Interviewer: The target is a bacterial RimI-like ribosomal protein S18 acetylase: MKIRKLKTEEAAPLELLVLADPSPRHITDYLQRGDCYVAEANEQIVGVYVLLPTRPYTVELVNVAVAEAHQGHGLGKQLVAHAVQTAKRLGFATIELGTGNSSIGQLALYQKCGFRITGVDRDYFVRHYAEPIYENGLRCRDMVRLSLDLTEPQMSAD

The starting minibinder is: NRLARRILYAIYQEFYGTKPEDLSKRELRNMIRLLEKYASQFTKGNRRIAEKIARDIRKELAQ

Computed backbone of the complex, before any changes:
Amino acid sequence: MKIRKLKTEEAAPLELLVLADPSPRHITDYLQRGDCYVAEANEQIVGVYVLLPTRPYTVELVNVAVAEAHQGHGLGKQLVAHAVQTAKRLGFATIELGTGNSSIGQLALYQKCGFRITGVDRDYFVRHYAEPIYENGLRCRDMVRLSLDLTEPQMSAD
Amino acid sequence: NRLARRILYAIYQEFYGTKPEDLSKRELRNMIRLLEKYASQFTKGNRRIAEKIARDIRKELAQ
């Protein structure tokens, strides 16, 4: 599997991006202002992530998705790890993200990648999305915010 | 399929990246015509996206 930046004239993998974000306006906005990276296997795009600078020295991981047929094989962790290293190479001091209170697997994944919970924006998905979102039998309501300091040494993995 | 994917992407970015008041009815109808022209060439996932865009465009035309 190879992870690369989306080429200038290349169409972003919309069918993957919508798996992680139900808002076409959000996707359109951060595709225009951010940097899109894709994972390829056998000449097919099987994964995507998007980085969006939000402040000096801070970048947000605004979308991470793996093609449904390729889920459950550790590709999501590989994408997040690659995004962390990319943010370091680009000179950011902090990488941050938000995920839903209902996104239990993603919360576990990000913490395994070294992210720490920094706060909760209550009712974020109620205020900013027109339709209710359900995941794992739970109403998605709150954005759990997480960040990783890119200037600190990494602890040993498991 | 490369051309169809690029056309869908361009329509997606144009429709969702432009304020509704800045899109003419002629532009909206042309978007639907192109989506219909290429409908058989979309992958399953992109066909679902094209159908959602078409519904959203038709709602805008009804305004």

Where do they meet?

Designer: The binder's first and third helices face the target's Ala11–Ala12 loop, helical residues Leu14, Glu15 and Val18, and a stretch from Pro24 to Gln32. All structures and outcomes here come from prediction rather than measurement, so real binding may differ.

Interviewer: Start with the binder's first helix: serine in place of Tyr12, which rests on the target's Leu14 and Pro24, and phenylalanine for Gly17, which grazes its Thr28 and Gln32.

Designer: The predicted effect is strongly negative, leaving no reliable pose. Serine probably leaves a hydrophobic patch uncovered, though phenylalanine could also crowd the interface.

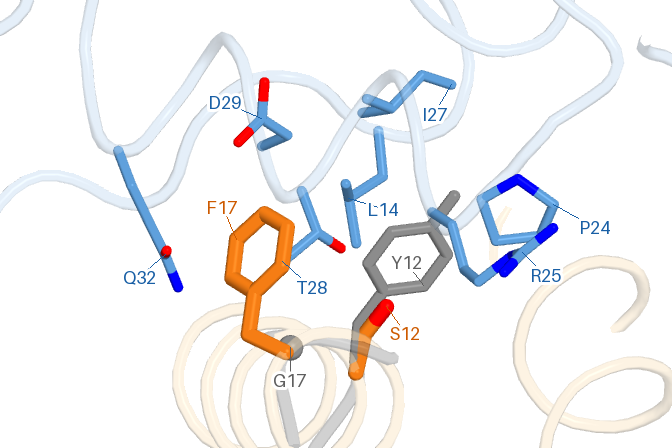
Binder changes Ser12 and Phe17, overlaid on the earlier pose near Leu14, Pro24 and Thr28, with old side chains gray, new ones orange and target residues blue. In every panel, a dashed line is a polar contact in that particular model; the text follows the consensus of the predictions, so the two can differ.

Interviewer: What about lysine for Arg5, histidine for Arg6 and tryptophan for Tyr9? Both arginines brush the target's Ala11; the tyrosine covers its Ala11, Ala12 and Leu14.

Designer: A large negative effect is predicted. All three contact Ala11, and tryptophan also reaches the target's Leu31, but binder Gln13 loses its packing and hydrogen bond with target Thr28. The bigger ring may displace the helix.

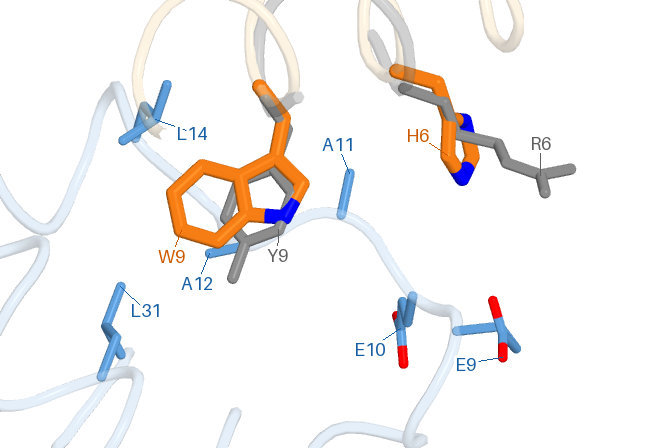
Binder Trp9 and His6 beside target Ala11, Leu14 and Leu31.

Interviewer: On the third helix, serine replaces Asn46, which skims target Glu15, and aspartate replaces Ile49, which lies against target Leu14, Glu15 and Val18.

Designer: The prediction is sharply negative, with no dependable placement. A carboxylate likely suits neither the hydrophobic residues nor the nearby glutamate.

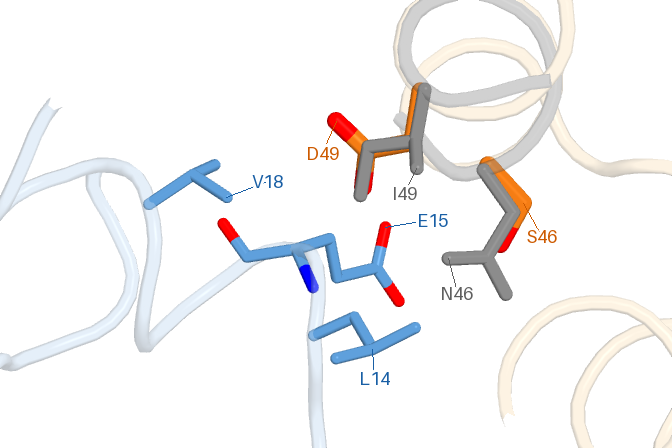
Binder Asp49 and Ser46, overlaid on the earlier pose by target Leu14, Glu15 and Val18.

Interviewer: Suppose tyrosine replaces Arg5, at the edge of target Ala11, and glutamate replaces Gln13, which hydrogen-bonds to target Thr28.

Designer: That has a negative predicted effect. Tyrosine bonds to the target backbone at Ala12 and Leu14, but glutamate only grazes Thr28 and Gln32. Weaker contact there may outweigh the gains.

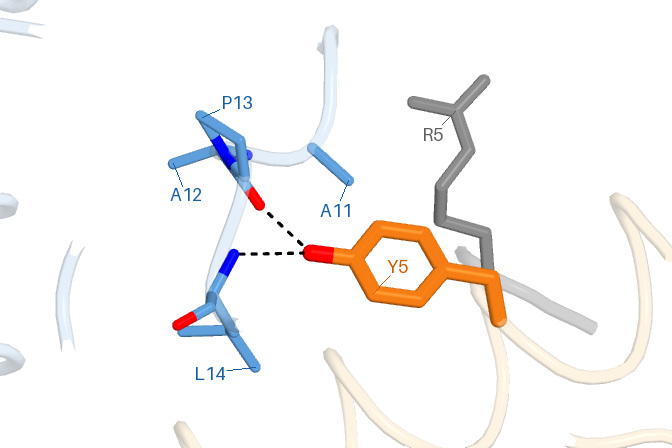
Binder Tyr5 beside target Ala11, Ala12 and Leu14.

Interviewer: Take methionine for Tyr12, lysine for Gln13 and leucine for Ile49, the residues over the target's Leu14–Pro24 patch, Thr28 and Leu14–Val18 patch, respectively.

Designer: The predicted effect is negative. Methionine adds Thr28, leucine trades Glu15 for Pro24, and lysine hardly meets Thr28. Flexible chains may fit less snugly, but no change is isolated.

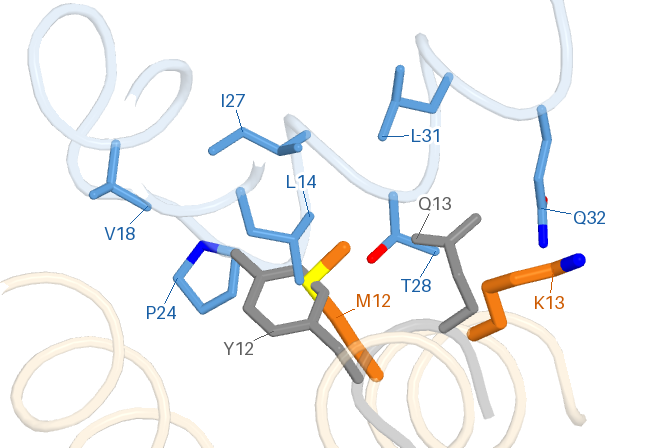
Binder Met12 and Lys13 near target Leu14, Pro24 and Thr28.

Interviewer: And methionine for Tyr12, over target Leu14 and Pro24, with phenylalanine for Tyr9, over the Ala11 loop?

Designer: It comes out negative in the prediction. Both keep their partners, and methionine adds target Thr28, yet binder Gln13 lets go of that threonine. A small shift of the helix might explain it.

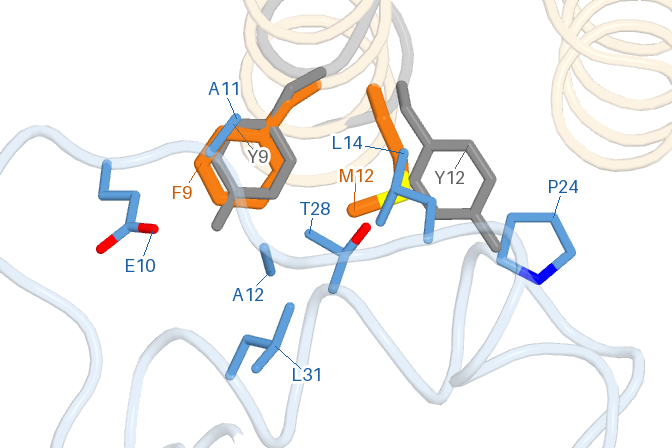
Binder Phe9 and Met12 against target Ala11, Leu14 and Pro24.

Interviewer: Consider glutamate for Arg5, tyrosine for Gly45 and leucine for Ile49. The first two lightly touch target Ala11 and Glu15, respectively; isoleucine sits on Leu14, Glu15 and Val18.

Designer: The predicted effect is very negative, and no pose is trustworthy. Extra bulk beside Glu15 or added negative charge could be responsible.

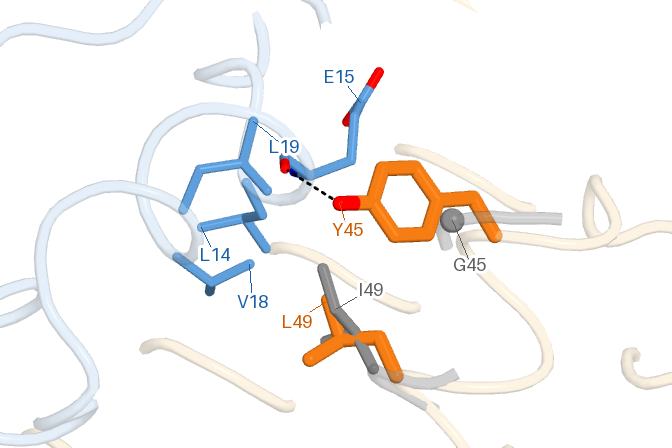
Binder Leu49 and Tyr45 near target Leu14, Glu15 and Val18.

Interviewer: How does isoleucine in place of Arg5 fare with asparagine in place of Gly17? The originals just reach the target, at Ala11 and at Thr28 and Gln32.

Designer: Negatively, the model predicts. Isoleucine remains peripheral. Asparagine hydrogen-bonds to Thr28 and Gln32, while binder Gln13 loses its bond to Thr28, so the two may compete. The starting sequence remains the working design.

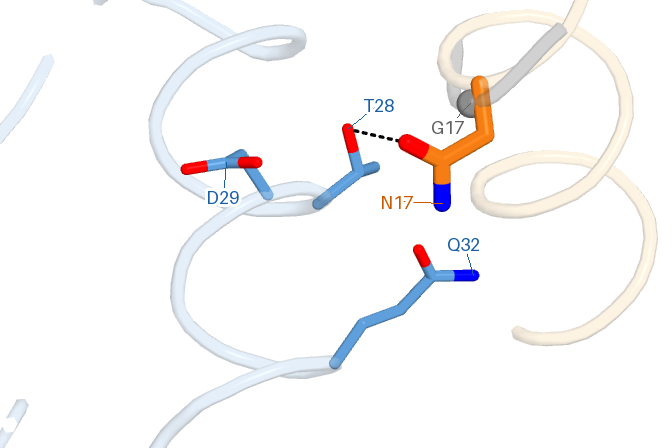
Binder Asn17 beside target Thr28 and Gln32.

Interviewer: This step has phenylalanine for Tyr12, valine for Ile49 and arginine for Lys52. Tyrosine meets target Leu14 and Pro24, isoleucine meets Leu14, Glu15 and Val18, and lysine skims Pro24.

Designer: The predicted effect is positive, and all three enter the working design. Phenylalanine adds target Ile27, valine keeps Leu14 and Glu15, and arginine lies on Pro24 while hydrogen-bonding to the target's Pro22 backbone. A ring without a hydroxyl may suit this hydrophobic patch, and arginine may anchor its rim, but the credit is shared.

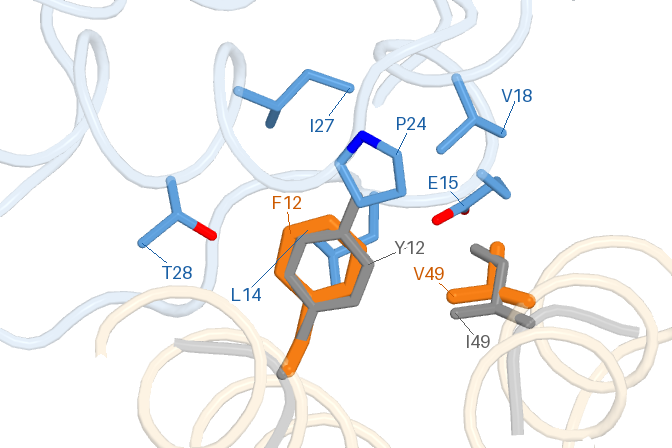
Binder Phe12 and Val49 among target Leu14, Val18, Pro24 and Ile27.

Interviewer: Now lysine for Tyr16, arginine for Pro20 and isoleucine for Val49. Tyrosine covers target Pro24 and Arg25, its backbone bonding to Arg25; proline grazes Arg25; valine meets Leu14 and Glu15.

Designer: The model predicts a heavily negative effect and cannot settle on a pose. Isoleucine was tolerated at the start, so the likelier causes are the lost ring and positive charges near Arg25.

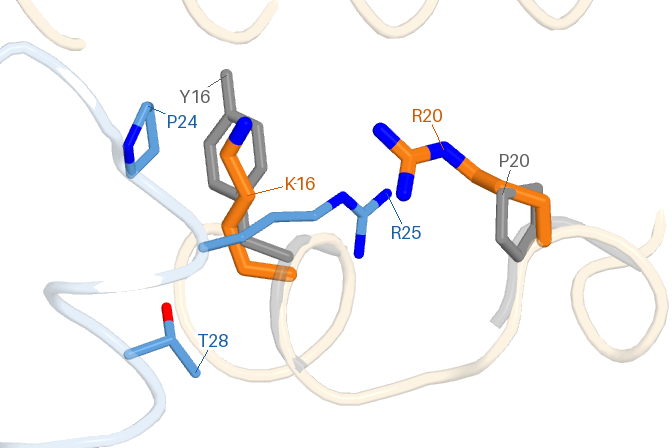
Binder Lys16 and Arg20, overlaid on the earlier pose by target Pro24 and Arg25.

Interviewer: What of phenylalanine for Tyr9, on the target's Ala11 loop and Leu14, lysine for Gly45, beside its Glu15, and leucine for Val49, on Leu14 and Glu15?

Designer: Strongly negative, by prediction. Phenylalanine keeps its contacts, lysine forms a salt bridge with target Glu68, and leucine retains only Leu14. Larger side chains may seat the third helix poorly despite the charge pairing.

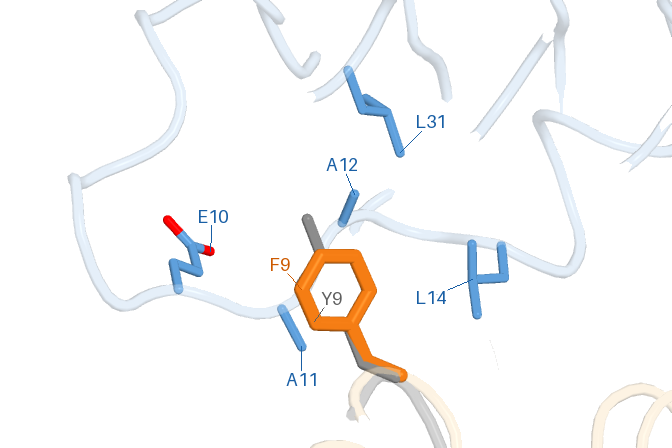
Binder Phe9 near target Ala11, Ala12 and Leu14.

Interviewer: Try tyrosine for Phe12, asparagine for Gln13 and alanine for Gly45. The ring contacts target Leu14, Pro24 and Ile27, glutamine bonds to Thr28, and glycine brushes Glu15.

Designer: The predicted effect is large and negative. Tyrosine exchanges Ile27 for Thr28, asparagine scarcely reaches Thr28, and alanine presses against Glu15. Lost hydrophobic contact and a shorter reach plausibly both matter.

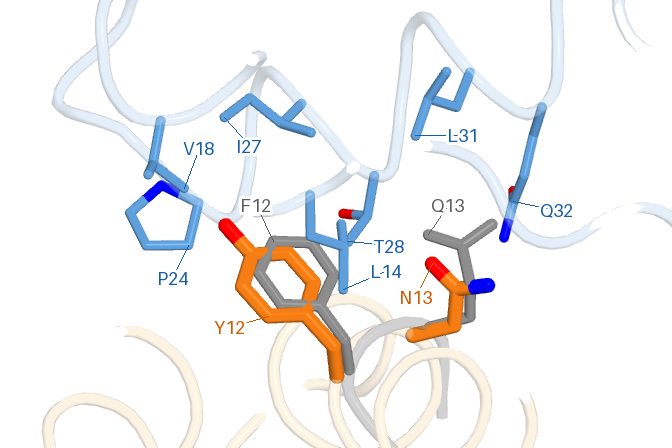
Binder Tyr12 and Asn13 near target Pro24, Ile27 and Thr28.

Interviewer: Then methionine in place of Gln13, the partner of target Thr28, and glutamine in place of Asn46, now resting on target Glu15?

Designer: Here the predicted effect is positive, and the working design takes both. Methionine spreads across the target's Thr28, Leu31 and Gln32, glutamine eases away from Glu15, and binder Arg5 settles onto target Ala11. Broad nonpolar contact seems able to replace the hydrogen bond, though methionine is never tested alone.

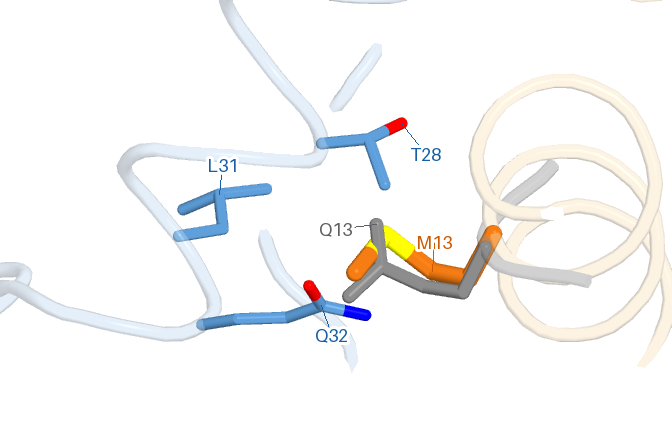
Binder Met13 against target Thr28, Leu31 and Gln32.

Interviewer: What about leucine for Arg6, histidine for Phe15 and glutamate for Asp22? Arginine grazes target Ala11, phenylalanine grazes target Arg25, and aspartate has no lasting contact.

Designer: A steeply negative effect is predicted. None holds onto the target, and the pose moves, separating binder Arg5 from Ala11 and Met13 from Leu31, and breaking Tyr16's bond to Arg25. Phe15 may support the binder's fold, but that is speculation.

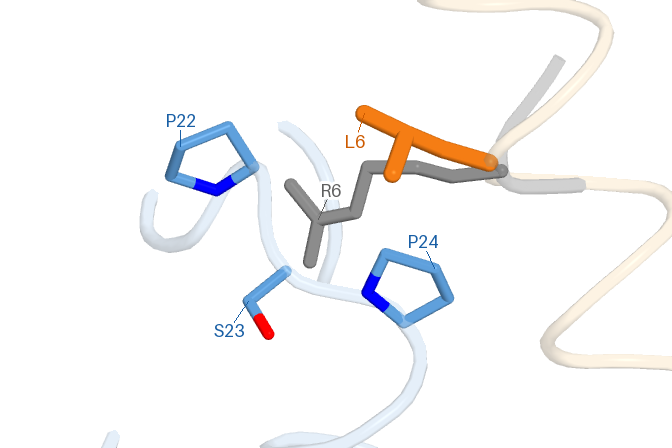
Binder Leu6 near target Pro22, Ser23 and Pro24, with the old binder overlaid on the new pose.

Interviewer: Suppose leucine for Arg6, beside target Ala11, comes with histidine for Tyr9, on target Ala11, Ala12 and Leu14, and alanine for Arg55, which has no regular partner.

Designer: The predicted effect is about neutral, so the working design stands. Leucine meets Ala11 and alanine stays clear. Histidine gives up Leu14 but bonds to Ala12's backbone, perhaps an even trade. Leucine alone therefore seems unlikely to explain the previous step.

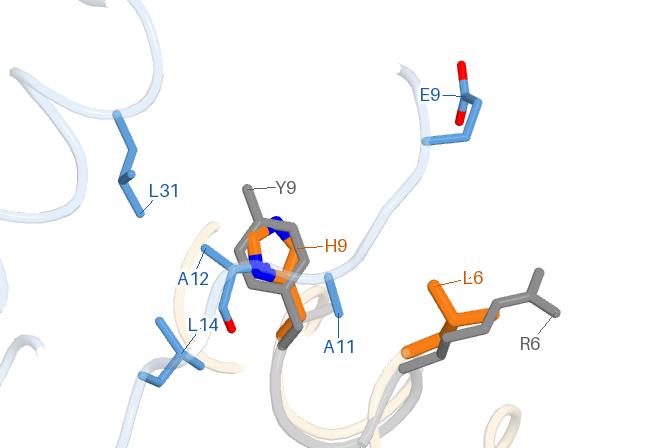
Binder His9 and Leu6 by target Ala11, Ala12 and Leu14.

Interviewer: And methionine for Arg6, tyrosine for Gly45 and phenylalanine for Arg52? The first two skim target Ala11 and Glu15; Arg52 lies on Pro24 and bonds to the Pro22 backbone.

Designer: The prediction is negative. The replacements contact Ala11, Glu15 and Pro24, respectively, but phenylalanine cannot donate that hydrogen bond. Its loss, or bulk at position 45, likely costs more than the packing adds.

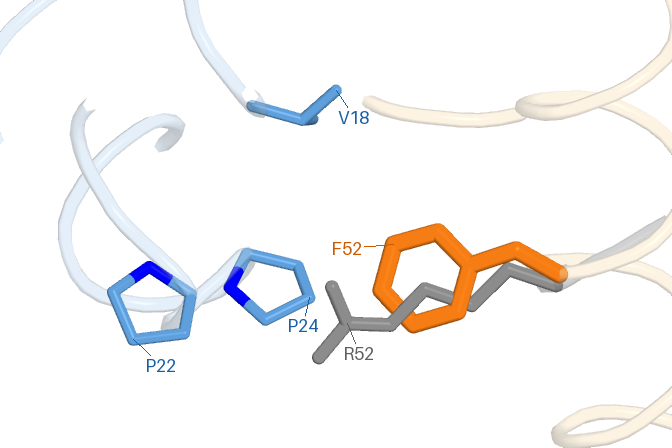
Binder Phe52 near target Val18, Pro22 and Pro24.

Interviewer: Which design is best overall?

Designer: The one carrying Phe12, Met13, Gln46, Val49 and Arg52, with a confidently modelled interface and a large positive predicted effect over the start: NRLARRILYAIFMEFYGTKPEDLSKRELRNMIRLLEKYASQFTKGQRRVAERIARDIRKELAQ

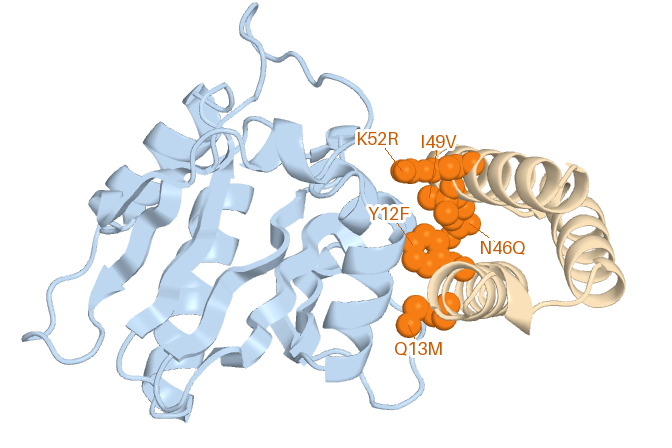
The final complex, with the target pale blue, the binder pale orange and changed side chains as orange spheres.

Interviewer: So what does this target want?

Designer: The predictions favor hydrophobic cover at the centre: binder Phe12 over the target's Leu14, Pro24 and Ile27, Met13 across its Thr28, Leu31 and Gln32, and compact Val49 against its Leu14, Glu15 and Val18. Rings flank these, with Tyr9 on the Ala11 loop and Tyr16 on Pro24 and Arg25. Binder arginines secure the rim: Arg5 and Arg52 bond to the target backbone at Ala11 and Pro22, and Arg48 pairs with its Glu68.

They disfavor small polar or charged replacements at binder positions 12, 13, 16 and 49, leucine at 49, and side chains added at Gly17 or Gly45. Those changes all came in combinations, so each warning is tentative, and extra contacts alone do not ensure a better predicted design.